Researcher: How does a small helical binder grip a site where aromatic rings and prolines, which offer nonpolar surface, sit among charged side chains that need water or polar partners? The target is a PadR N-terminal domain-containing transcription regulator from TACK group archaea, and the minibinder has 63 residues.

Target sequence: MREKLREVQIKLMRGLLDLVILQFLNVKPMHGYSIITSIRKNFGVYFGPSTIYPLLGVLEEKGYIKSKWDLNNDRPKKVYSLTPEGSNLLNGTEESLNHICRRLTSIGLNRIPINTYNCTPNQPEKVT

Starting binder: NKYIEELKKFGGNMNPAQQQLFDEAVEQGMTLKELLASMSKEEIIEKYDISEEDYDDALERVQ

In silico complex, binder last:
Amino acid sequence: MREKLREVQIKLMRGLLDLVILQFLNVKPMHGYSIITSIRKNFGVYFGPSTIYPLLGVLEEKGYIKSKWDLNNDRPKKVYSLTPEGSNLLNGTEESLNHICRRLTSIGLNRIPINTYNCTPNQPEKVT
Amino acid sequence: NKYIEELKKFGGNMNPAQQQLFDEAVEQGMTLKELLASMSKEEIIEKYDISEEDYDDALERVQ
Repeated sequence: MREKLREVQIKLMRGLLDLVILQFLNVKPMHGYSIITSIRKNFGVYFGPSTIYPLLGVLEEKGYIKSKWDLNNDRPKKVYSLTPEGSNLLNGTEESLNHICRRLTSIGLNRIPINTYNCTPNQPEKVT
Repeated sequence: NKYIEELKKFGGNMNPAQQQLFDEAVEQGMTLKELLASMSKEEIIEKYDISEEDYDDALERVQ
């Protein structure tokens, strides 16, 4: 059933929330509620305000994002944006994620070959 | 407006729980003070998943 895959997706997303927040803010400034809805829209998983707002606070305290009040409407909104330091963190985090993925693949390729039962592997190496 | 007057009570600084509750209230057309009056302490803590300390601080700040 797909419920087990959804549980894995939630675990992965929880570990990636800083990266996801920084990437949304790399596109445009956003307020906290629209970040929450954008995560649900783009990834199909929900993380509530009690999870997201503390992360925004930590990212701002560390200087990776900044905020200002948008008072142009009757209902004020605090709008977050990416700092240069946040952009550097985003890039470094993407590199780290790519490295982890390459390491996982490398570990899987170290399987012991089964010589006597081996059907020819599907042409993983074709000569051009 | 009523939201700006409330923001002044925080001096422009809100911790994450205060910011969450303020934004939740504004989405419902209420000030934070109005939101906190709309249900019990236990209901706010459970619905918004905040600590008792954060609730007590938010309540004091909107007085």

Modeller: The site spans the target's helical Tyr33, Pro49, Ser50, Tyr53 and Pro54, its strand residues Trp69 and Lys78, and a loop bearing Leu71, Asp74, Arg75 and Pro76. All structures and binding effects here are predictions from modelled interfaces, not measurements. Each step mutates the parent sequence, meaning the best binder so far.

Researcher: Take I4L+Q19T+Q20M. Ile4, in the binder's first helix, touches the target's Leu71. In its second helix, Gln19 lies against the target's Tyr53, Trp69 and Lys78, hydrogen-bonding to the lysine, while Gln20 meets Pro49 and Tyr53.

Modeller: This comes out behind in the prediction. Leu4 and Met20 keep the old partners, but Thr19 loses the target's Trp69 and the bond to Lys78. Threonine is probably too short to reach them.

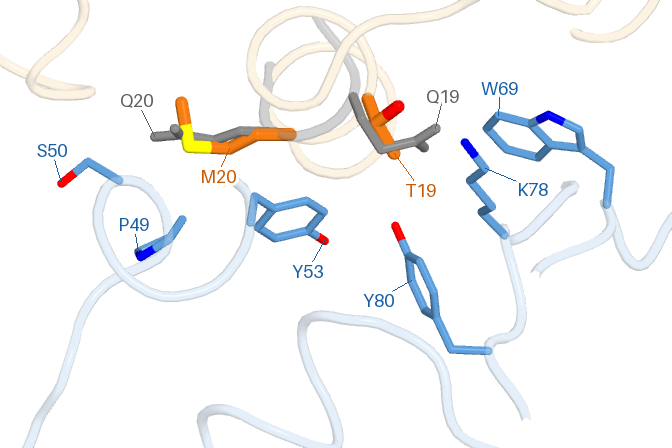
Q19T+Q20M near the target's Tyr53, Trp69 and Lys78, with old side chains gray, new ones orange and target residues blue. The close-ups each come from a single predicted structure, whose polar contacts are dashed; a bond that most other predictions lack is treated as absent in the text.

Researcher: What about I4V+E24D+E27L? Ile4 rests on the target's Leu71, while the second helix's Glu24 only grazes the target's Tyr33 and Pro49, and Glu27 its His31 and Arg75.

Modeller: A large predicted loss. The smaller Val4 scarcely reaches the target's Leu71, which may contribute. Yet Asp24 hydrogen-bonds to the target's Tyr33, and Leu27 lies on that ring while its backbone bonds to Arg75, so the contacts leave the size of the loss unexplained.

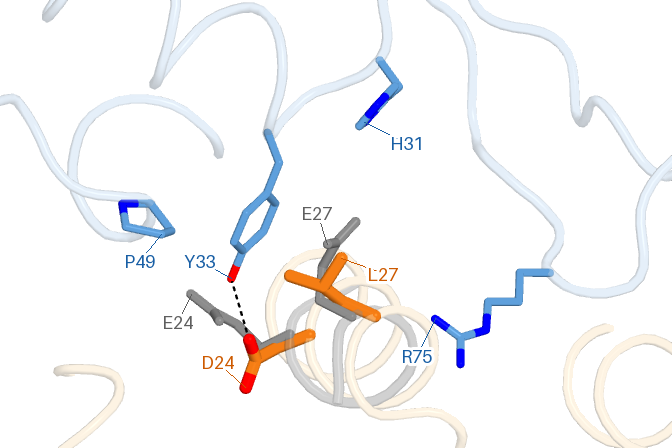
E27L+E24D with the target's His31, Tyr33, Pro49 and Arg75.

Researcher: And N1H+Q20F+E24M? The binder's terminal Asn1 hydrogen-bonds to the target's Asp74 backbone, Gln20 meets its Pro49 and Tyr53, and Glu24 skims its Tyr33 and Pro49.

Modeller: That is expected to be a much weaker binder. His1 bonds to the target's Asp74 through its own backbone, Phe20 adds the target's Tyr33 and Ile36, and Met24 touches Tyr33. However, the binder's Gln19 leaves the target's Lys78, and Phe22 leaves Trp69. The new bulk may pull the helix away from the target's strands.

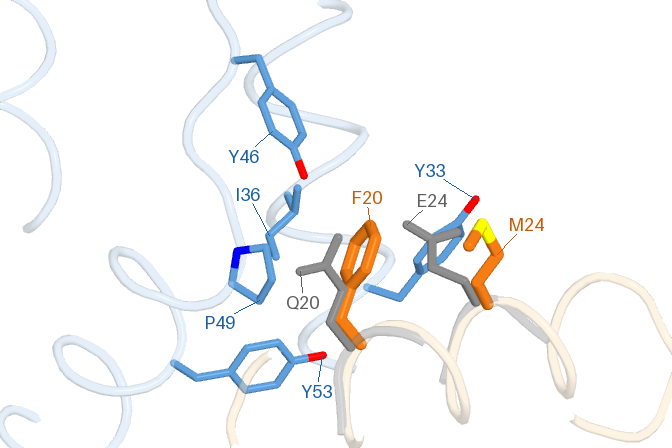
Q20F+E24M near the target's Tyr33, Ile36, Pro49 and Tyr53, with the old binder laid onto the new pose.

Researcher: How does N1S+M14V+Q19W fare? Asn1 bonds to the target's Asp74, the loop residue Met14 brushes its Trp69, and Gln19 sits among its Tyr53, Trp69 and Lys78.

Modeller: It is far inferior by the score, with no reliable placement from which to read contacts. Tryptophan may be too bulky for Gln19's niche, though the other mutations could share the blame.

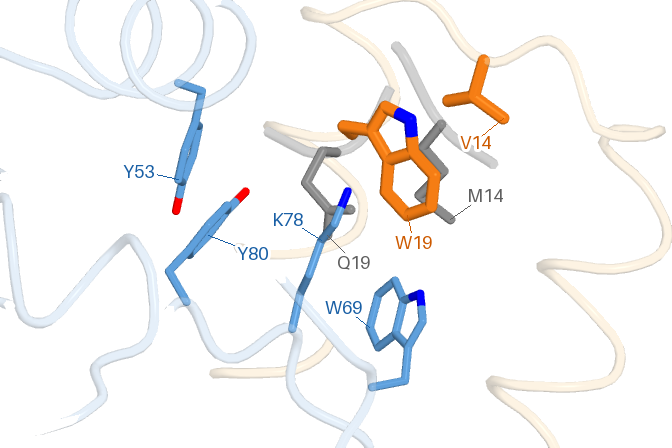
Q19W+M14V with the target's Tyr53, Trp69, Lys78 and Tyr80.

Researcher: Consider P16L+E27M+D49S. Pro16, early in the second helix, lies on the target's Tyr53 and Pro54. Glu27 grazes its His31 and Arg75, and the binder's loop residue Asp49 touches and hydrogen-bonds to its Ser50.

Modeller: The variant is predicted to bind much more weakly, and its position is uncertain. Proline suits a helix's first turn and fits closely against rings, so leucine may be a poor substitute. Losing the carboxylate that accepts the Ser50 bond could also matter.

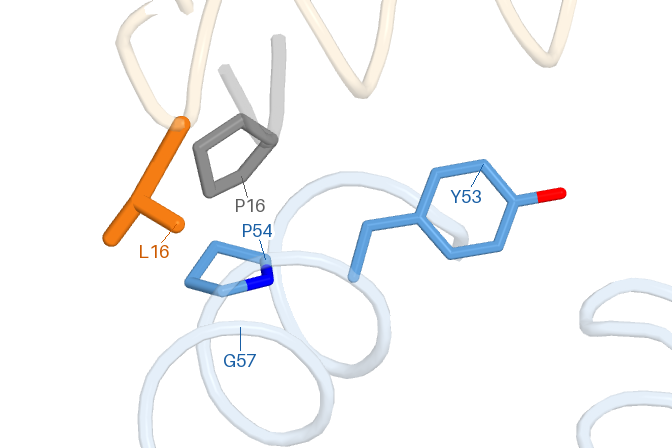
P16L beside the target's Tyr53, Pro54 and Gly57.

Researcher: What of A17S+F22W+S40T? Ala17 in the second helix and Ser40 in a loop have no steady partners, while Phe22 lies against the target's Trp69 and Pro76.

Modeller: The prediction is essentially level, so the starting binder remains the parent sequence. Ser17 and Thr40 still make no lasting contact. Trp22 keeps both partners and hydrogen-bonds to the target's Pro76 backbone, but the binder's Tyr3 slips off that proline. Gains and losses may cancel.

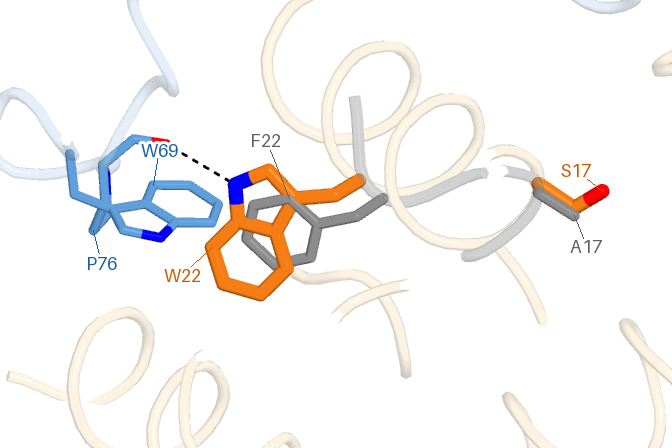
F22W+A17S with the target's Trp69 and Pro76.

Researcher: Then N1K+Q20E+G29D? Asn1 bonds to the target's Asp74, Gln20 touches its Pro49 and Tyr53, and the loop residue Gly29 just reaches its Arg75.

Modeller: It comes out far behind in the prediction. Asp29 forms a salt bridge with the target's Arg75, but the binder's Tyr3 loses that arginine and Lys1 finds no steady partner. Glu20 keeps the old contacts, now with a charge beside nonpolar rings. An exposed salt bridge probably cannot repay those costs.

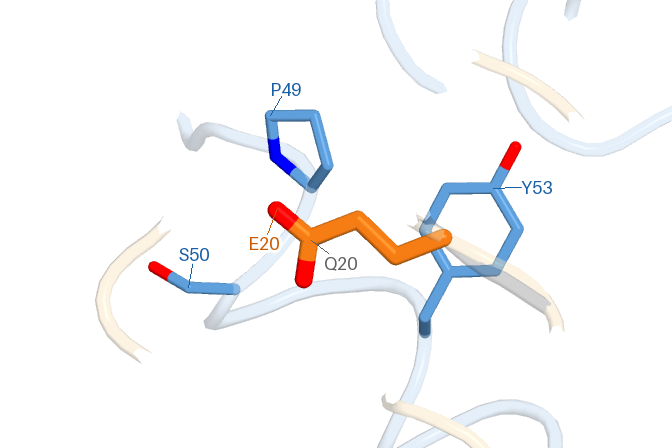
Q20E near the target's Pro49, Ser50 and Tyr53.

Researcher: How about P16L+V26T+Y48Q? Pro16 rests on the target's Tyr53 and Pro54, Val26 in the second helix on its Arg75, and Tyr48 in the fourth helix skims its Ser50.

Modeller: This is expected to be a weaker binder. Thr26 makes a backbone hydrogen bond to the target's Arg75, and Gln48 stays marginal. Leu16 only brushes the target's Tyr53, Pro54 and Gly57, suggesting that a larger side chain fits less snugly here.

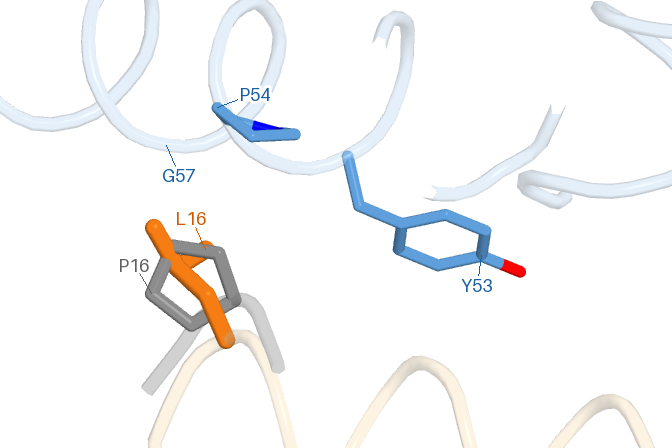
P16L with the target's Tyr53, Pro54 and Gly57.

Researcher: And E5R+Q19E+Q20F? Glu5 in the first helix has no steady partner, Gln19 bonds to the target's Lys78 beside Tyr53 and Trp69, and Gln20 meets its Pro49 and Tyr53.

Modeller: The predicted loss is large, and no dependable pose emerges. Glutamate might seem a natural partner for lysine, but shielding its charge between aromatic rings could be costly. Phe20, present in another large predicted loss, is also a suspect.

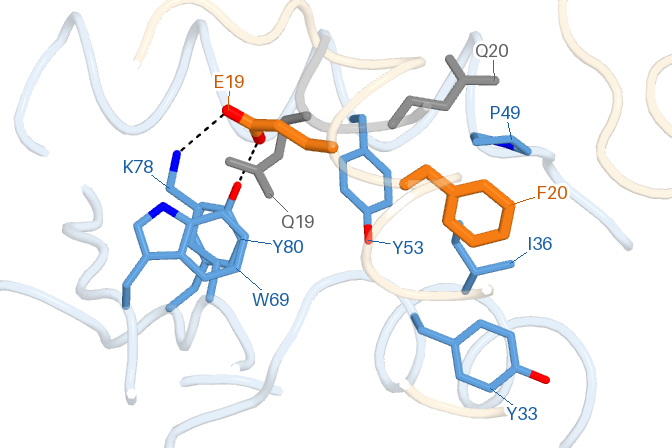
Q19E+Q20F among the target's Tyr33, Pro49, Tyr53, Trp69 and Lys78.

Researcher: Take F22W+E24Y+E27D. Phe22 touches the target's Trp69 and Pro76, Glu24 grazes its Tyr33 and Pro49, and Glu27 its His31 and Arg75.

Modeller: It is inferior by the score. Trp22 keeps the target's Trp69 and bonds to the Pro76 backbone, but stops packing against that proline. Tyr24 reaches the target's Tyr33, and Asp27 forms a salt bridge with its Lys77. Since Trp22 also appears in a level result, the mutations at 24 and 27 may be responsible, though their contacts do not show why.

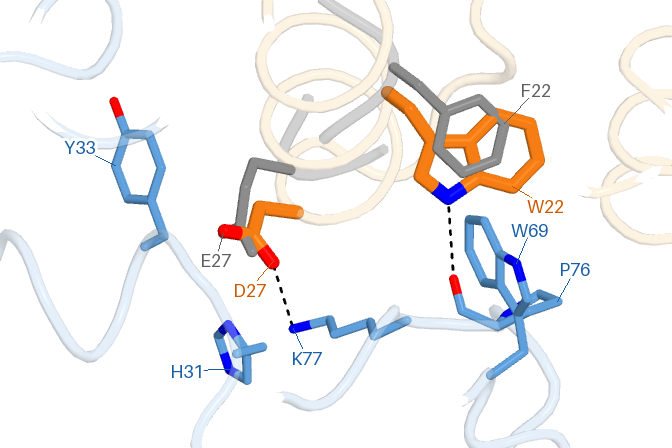
F22W+E27D with the target's Tyr33, Trp69, Pro76 and Lys77.

Researcher: What about Y3W+I4L+V26M? Tyr3 in the first helix lies along the target's Asp74, Arg75 and Pro76, Ile4 touches its Leu71, and Val26 its Arg75.

Modeller: This comes out ahead in the prediction and becomes the parent sequence. Trp3 covers the target's Arg75 and Pro76, Leu4 moves to Pro76, and Met26 touches both while its backbone bonds to Arg75. The binder's Gly12 gains a backbone bond to the target's Trp69 and Glu24 reaches Pro49, although Pro16 loses Tyr53 and Phe22 loses Pro76. Enclosing the target's loop in nonpolar side chains probably helps, but no single mutation can be credited.

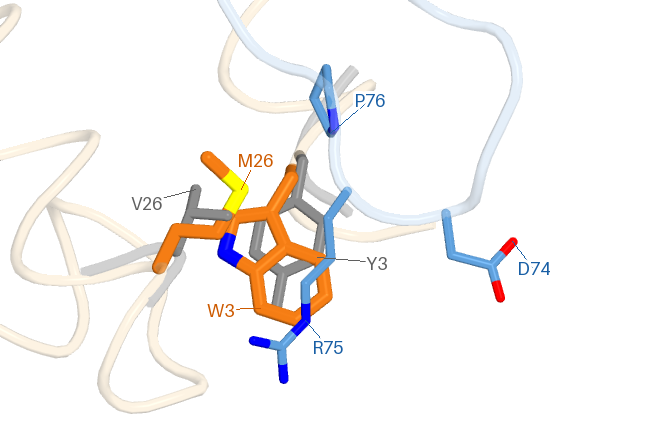
Y3W+V26M around the target's Asp74, Arg75 and Pro76.

Researcher: From that parent, how does W3R+L7M+F22N do? Trp3 covers the target's Arg75 and Pro76, while Leu7 in the first helix and Phe22 both lean on its Trp69.

Modeller: It is predicted to bind far more weakly, without a trustworthy pose. Replacing both aromatics with polar side chains likely dismantles the nonpolar patch, and Arg3 could repel the target's Arg75.

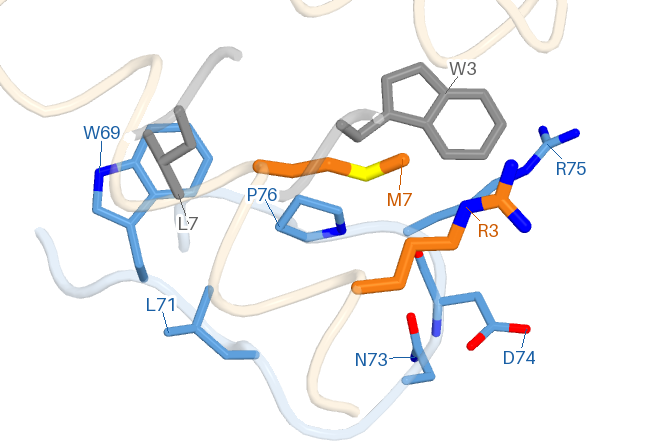
W3R+L7M near the target's Trp69, Arg75 and Pro76, with the variant laid onto the parent's pose.

Researcher: And M26S+E27M+D49E? Met26 touches the target's Arg75 and Pro76, with a backbone bond to the arginine. Glu27 now lies on the target's Tyr33, and Asp49 touches and bonds to its Ser50.

Modeller: A predicted gain, and all three mutations enter the parent sequence. Ser26 gives up the packing but keeps the backbone bond, and the binder's Phe22 regains the target's Pro76, perhaps because there is more room. Met27 offers the target's Tyr33 an uncharged partner, plausibly better suited to the ring. Glu49 keeps the bond to the target's Ser50, though Gln20 loses contact with that serine.

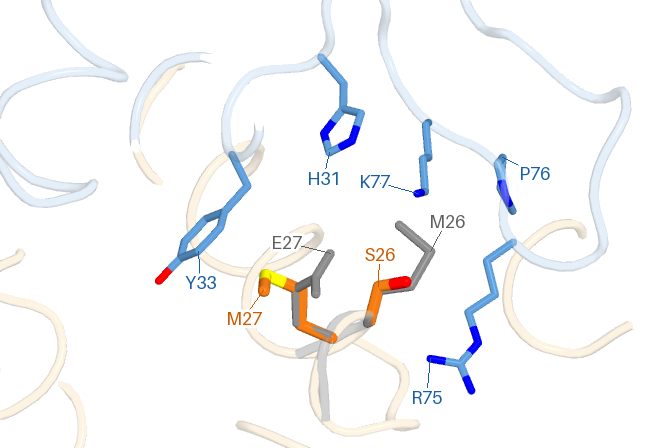
M26S+E27M with the target's Tyr33, Arg75 and Pro76.

Researcher: Consider N1A+S26D+E49K. Asn1, the Ser26 backbone and Glu49 hydrogen-bond to the target's Asp74, Arg75 and Ser50, respectively.

Modeller: The variant is expected to be a far weaker binder, and cannot be placed with confidence. Alanine has no polar side chain and lysine cannot accept a hydrogen bond as glutamate does, so lost polar anchors are a plausible cause.

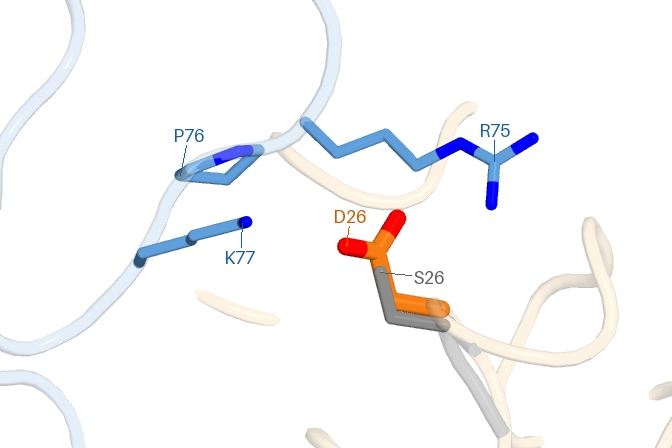
S26D near the target's Arg75, Pro76 and Lys77, with the variant laid onto the parent's pose.

Researcher: What of W3Y+D23K+M27I? Trp3 covers the target's Arg75 and Pro76, Asp23 in the second helix touches and hydrogen-bonds to its Tyr53, and Met27 lies on its Tyr33.

Modeller: By the score it is greatly inferior, with no settled pose. Tyr3 is compatible with the starting interface, so suspicion falls more on Lys23, which cannot accept a bond from a tyrosine hydroxyl, or on the branched Ile27.

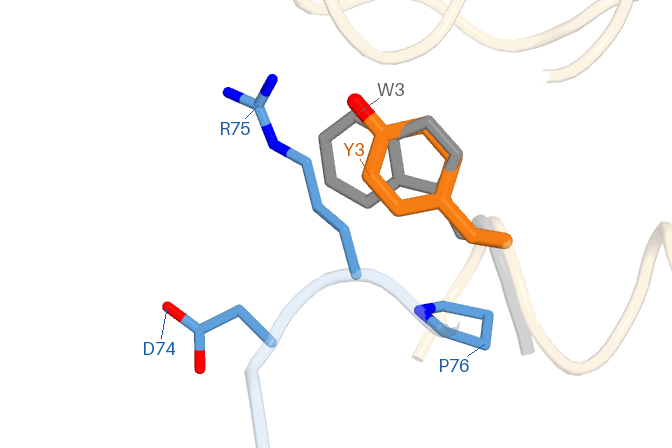
W3Y beside the target's Asp74, Arg75 and Pro76, with the variant laid onto the parent's pose.

Researcher: How about G12L+G29W+E49Q? The loop residue Gly12 bonds through its backbone to the target's Trp69, Gly29 skims its Arg75, and Glu49 bonds to its Ser50.

Modeller: It falls far behind in the prediction, and the arrangement is unresolved. Glycine permits turns that other residues strain to make, so bulky replacements may distort the binder's loops. Gln49 also removes a charge.

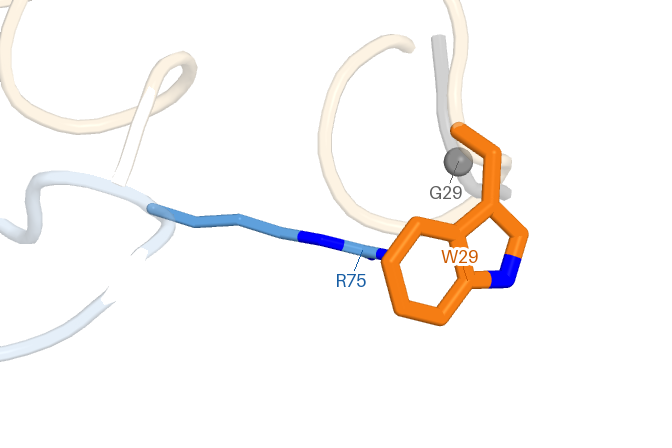
G29W near the target's Arg75, with the variant laid onto the parent's pose.

Researcher: And W3I+P16A+Q19H? Trp3 covers the target's Arg75 and Pro76, Pro16 touches its Tyr53 and Pro54, and Gln19 bonds to its Lys78 beside Tyr53 and Trp69.

Modeller: This is predicted to bind more weakly. Ala16 keeps both partners, and Met27 gains a backbone bond to the target's Arg75, but Ile3 touches only Pro76. His19 adds the target's Tyr80 yet loses the Lys78 bond. That bond and an aromatic face against Arg75 probably outweigh the additions.

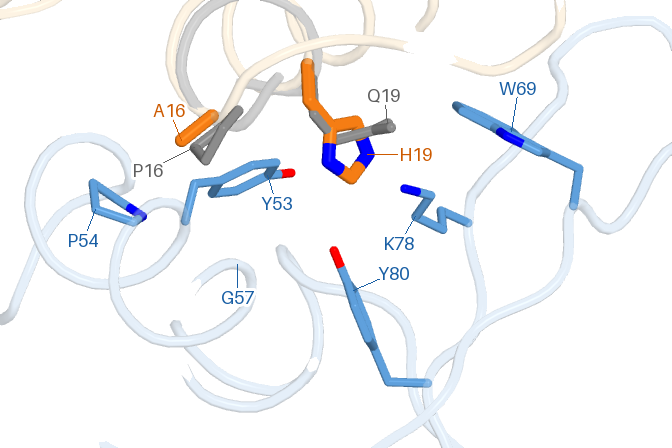
Q19H+P16A with the target's Tyr53, Pro54, Trp69, Lys78 and Tyr80.

Researcher: Which design is best overall?

Modeller: The parent sequence carrying Y3W+I4L+V26S+E27M+D49E. It has a confidently modelled interface and is predicted to bind more tightly than the start.

Final binder: NKWLEELKKFGGNMNPAQQQLFDEASMQGMTLKELLASMSKEEIIEKYEISEEDYDDALERVQ

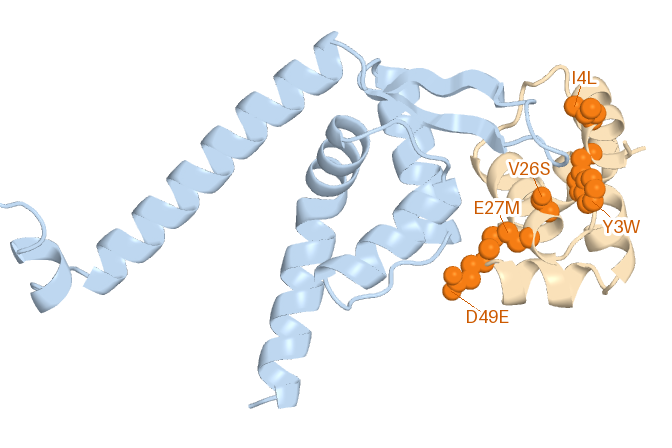
The whole final complex, with the target pale blue, the binder pale orange and side chains that differ from the start as orange spheres.

Researcher: So what does this target want from a binder?

Modeller: The predictions favor nonpolar cover for the target's Trp69, Leu71, Arg75 and Pro76, supplied by the binder's Trp3, Leu4, Leu7, Met14 and Phe22. Around the target's Tyr53, they favor compact Pro16, neutral Gln19 reaching to Lys78, Gln20, and a hydrogen-bond acceptor in Asp23. At the edges, the binder's Asn1 bonds to the target's Asp74, small Ser26 to Arg75 through its backbone, and acidic Glu49 to Ser50, while flexible Met27 rests on Tyr33.

Mutations come in groups, so individual preferences remain inferences. Still, the predictions argue against replacing Gln19, putting bulk at binder positions 16 and 20 or at glycines 12 and 29, making positions 3 and 22 polar, or reversing the charges at 23 and 49. They also discourage trading established packing and hydrogen bonds for an exposed salt bridge.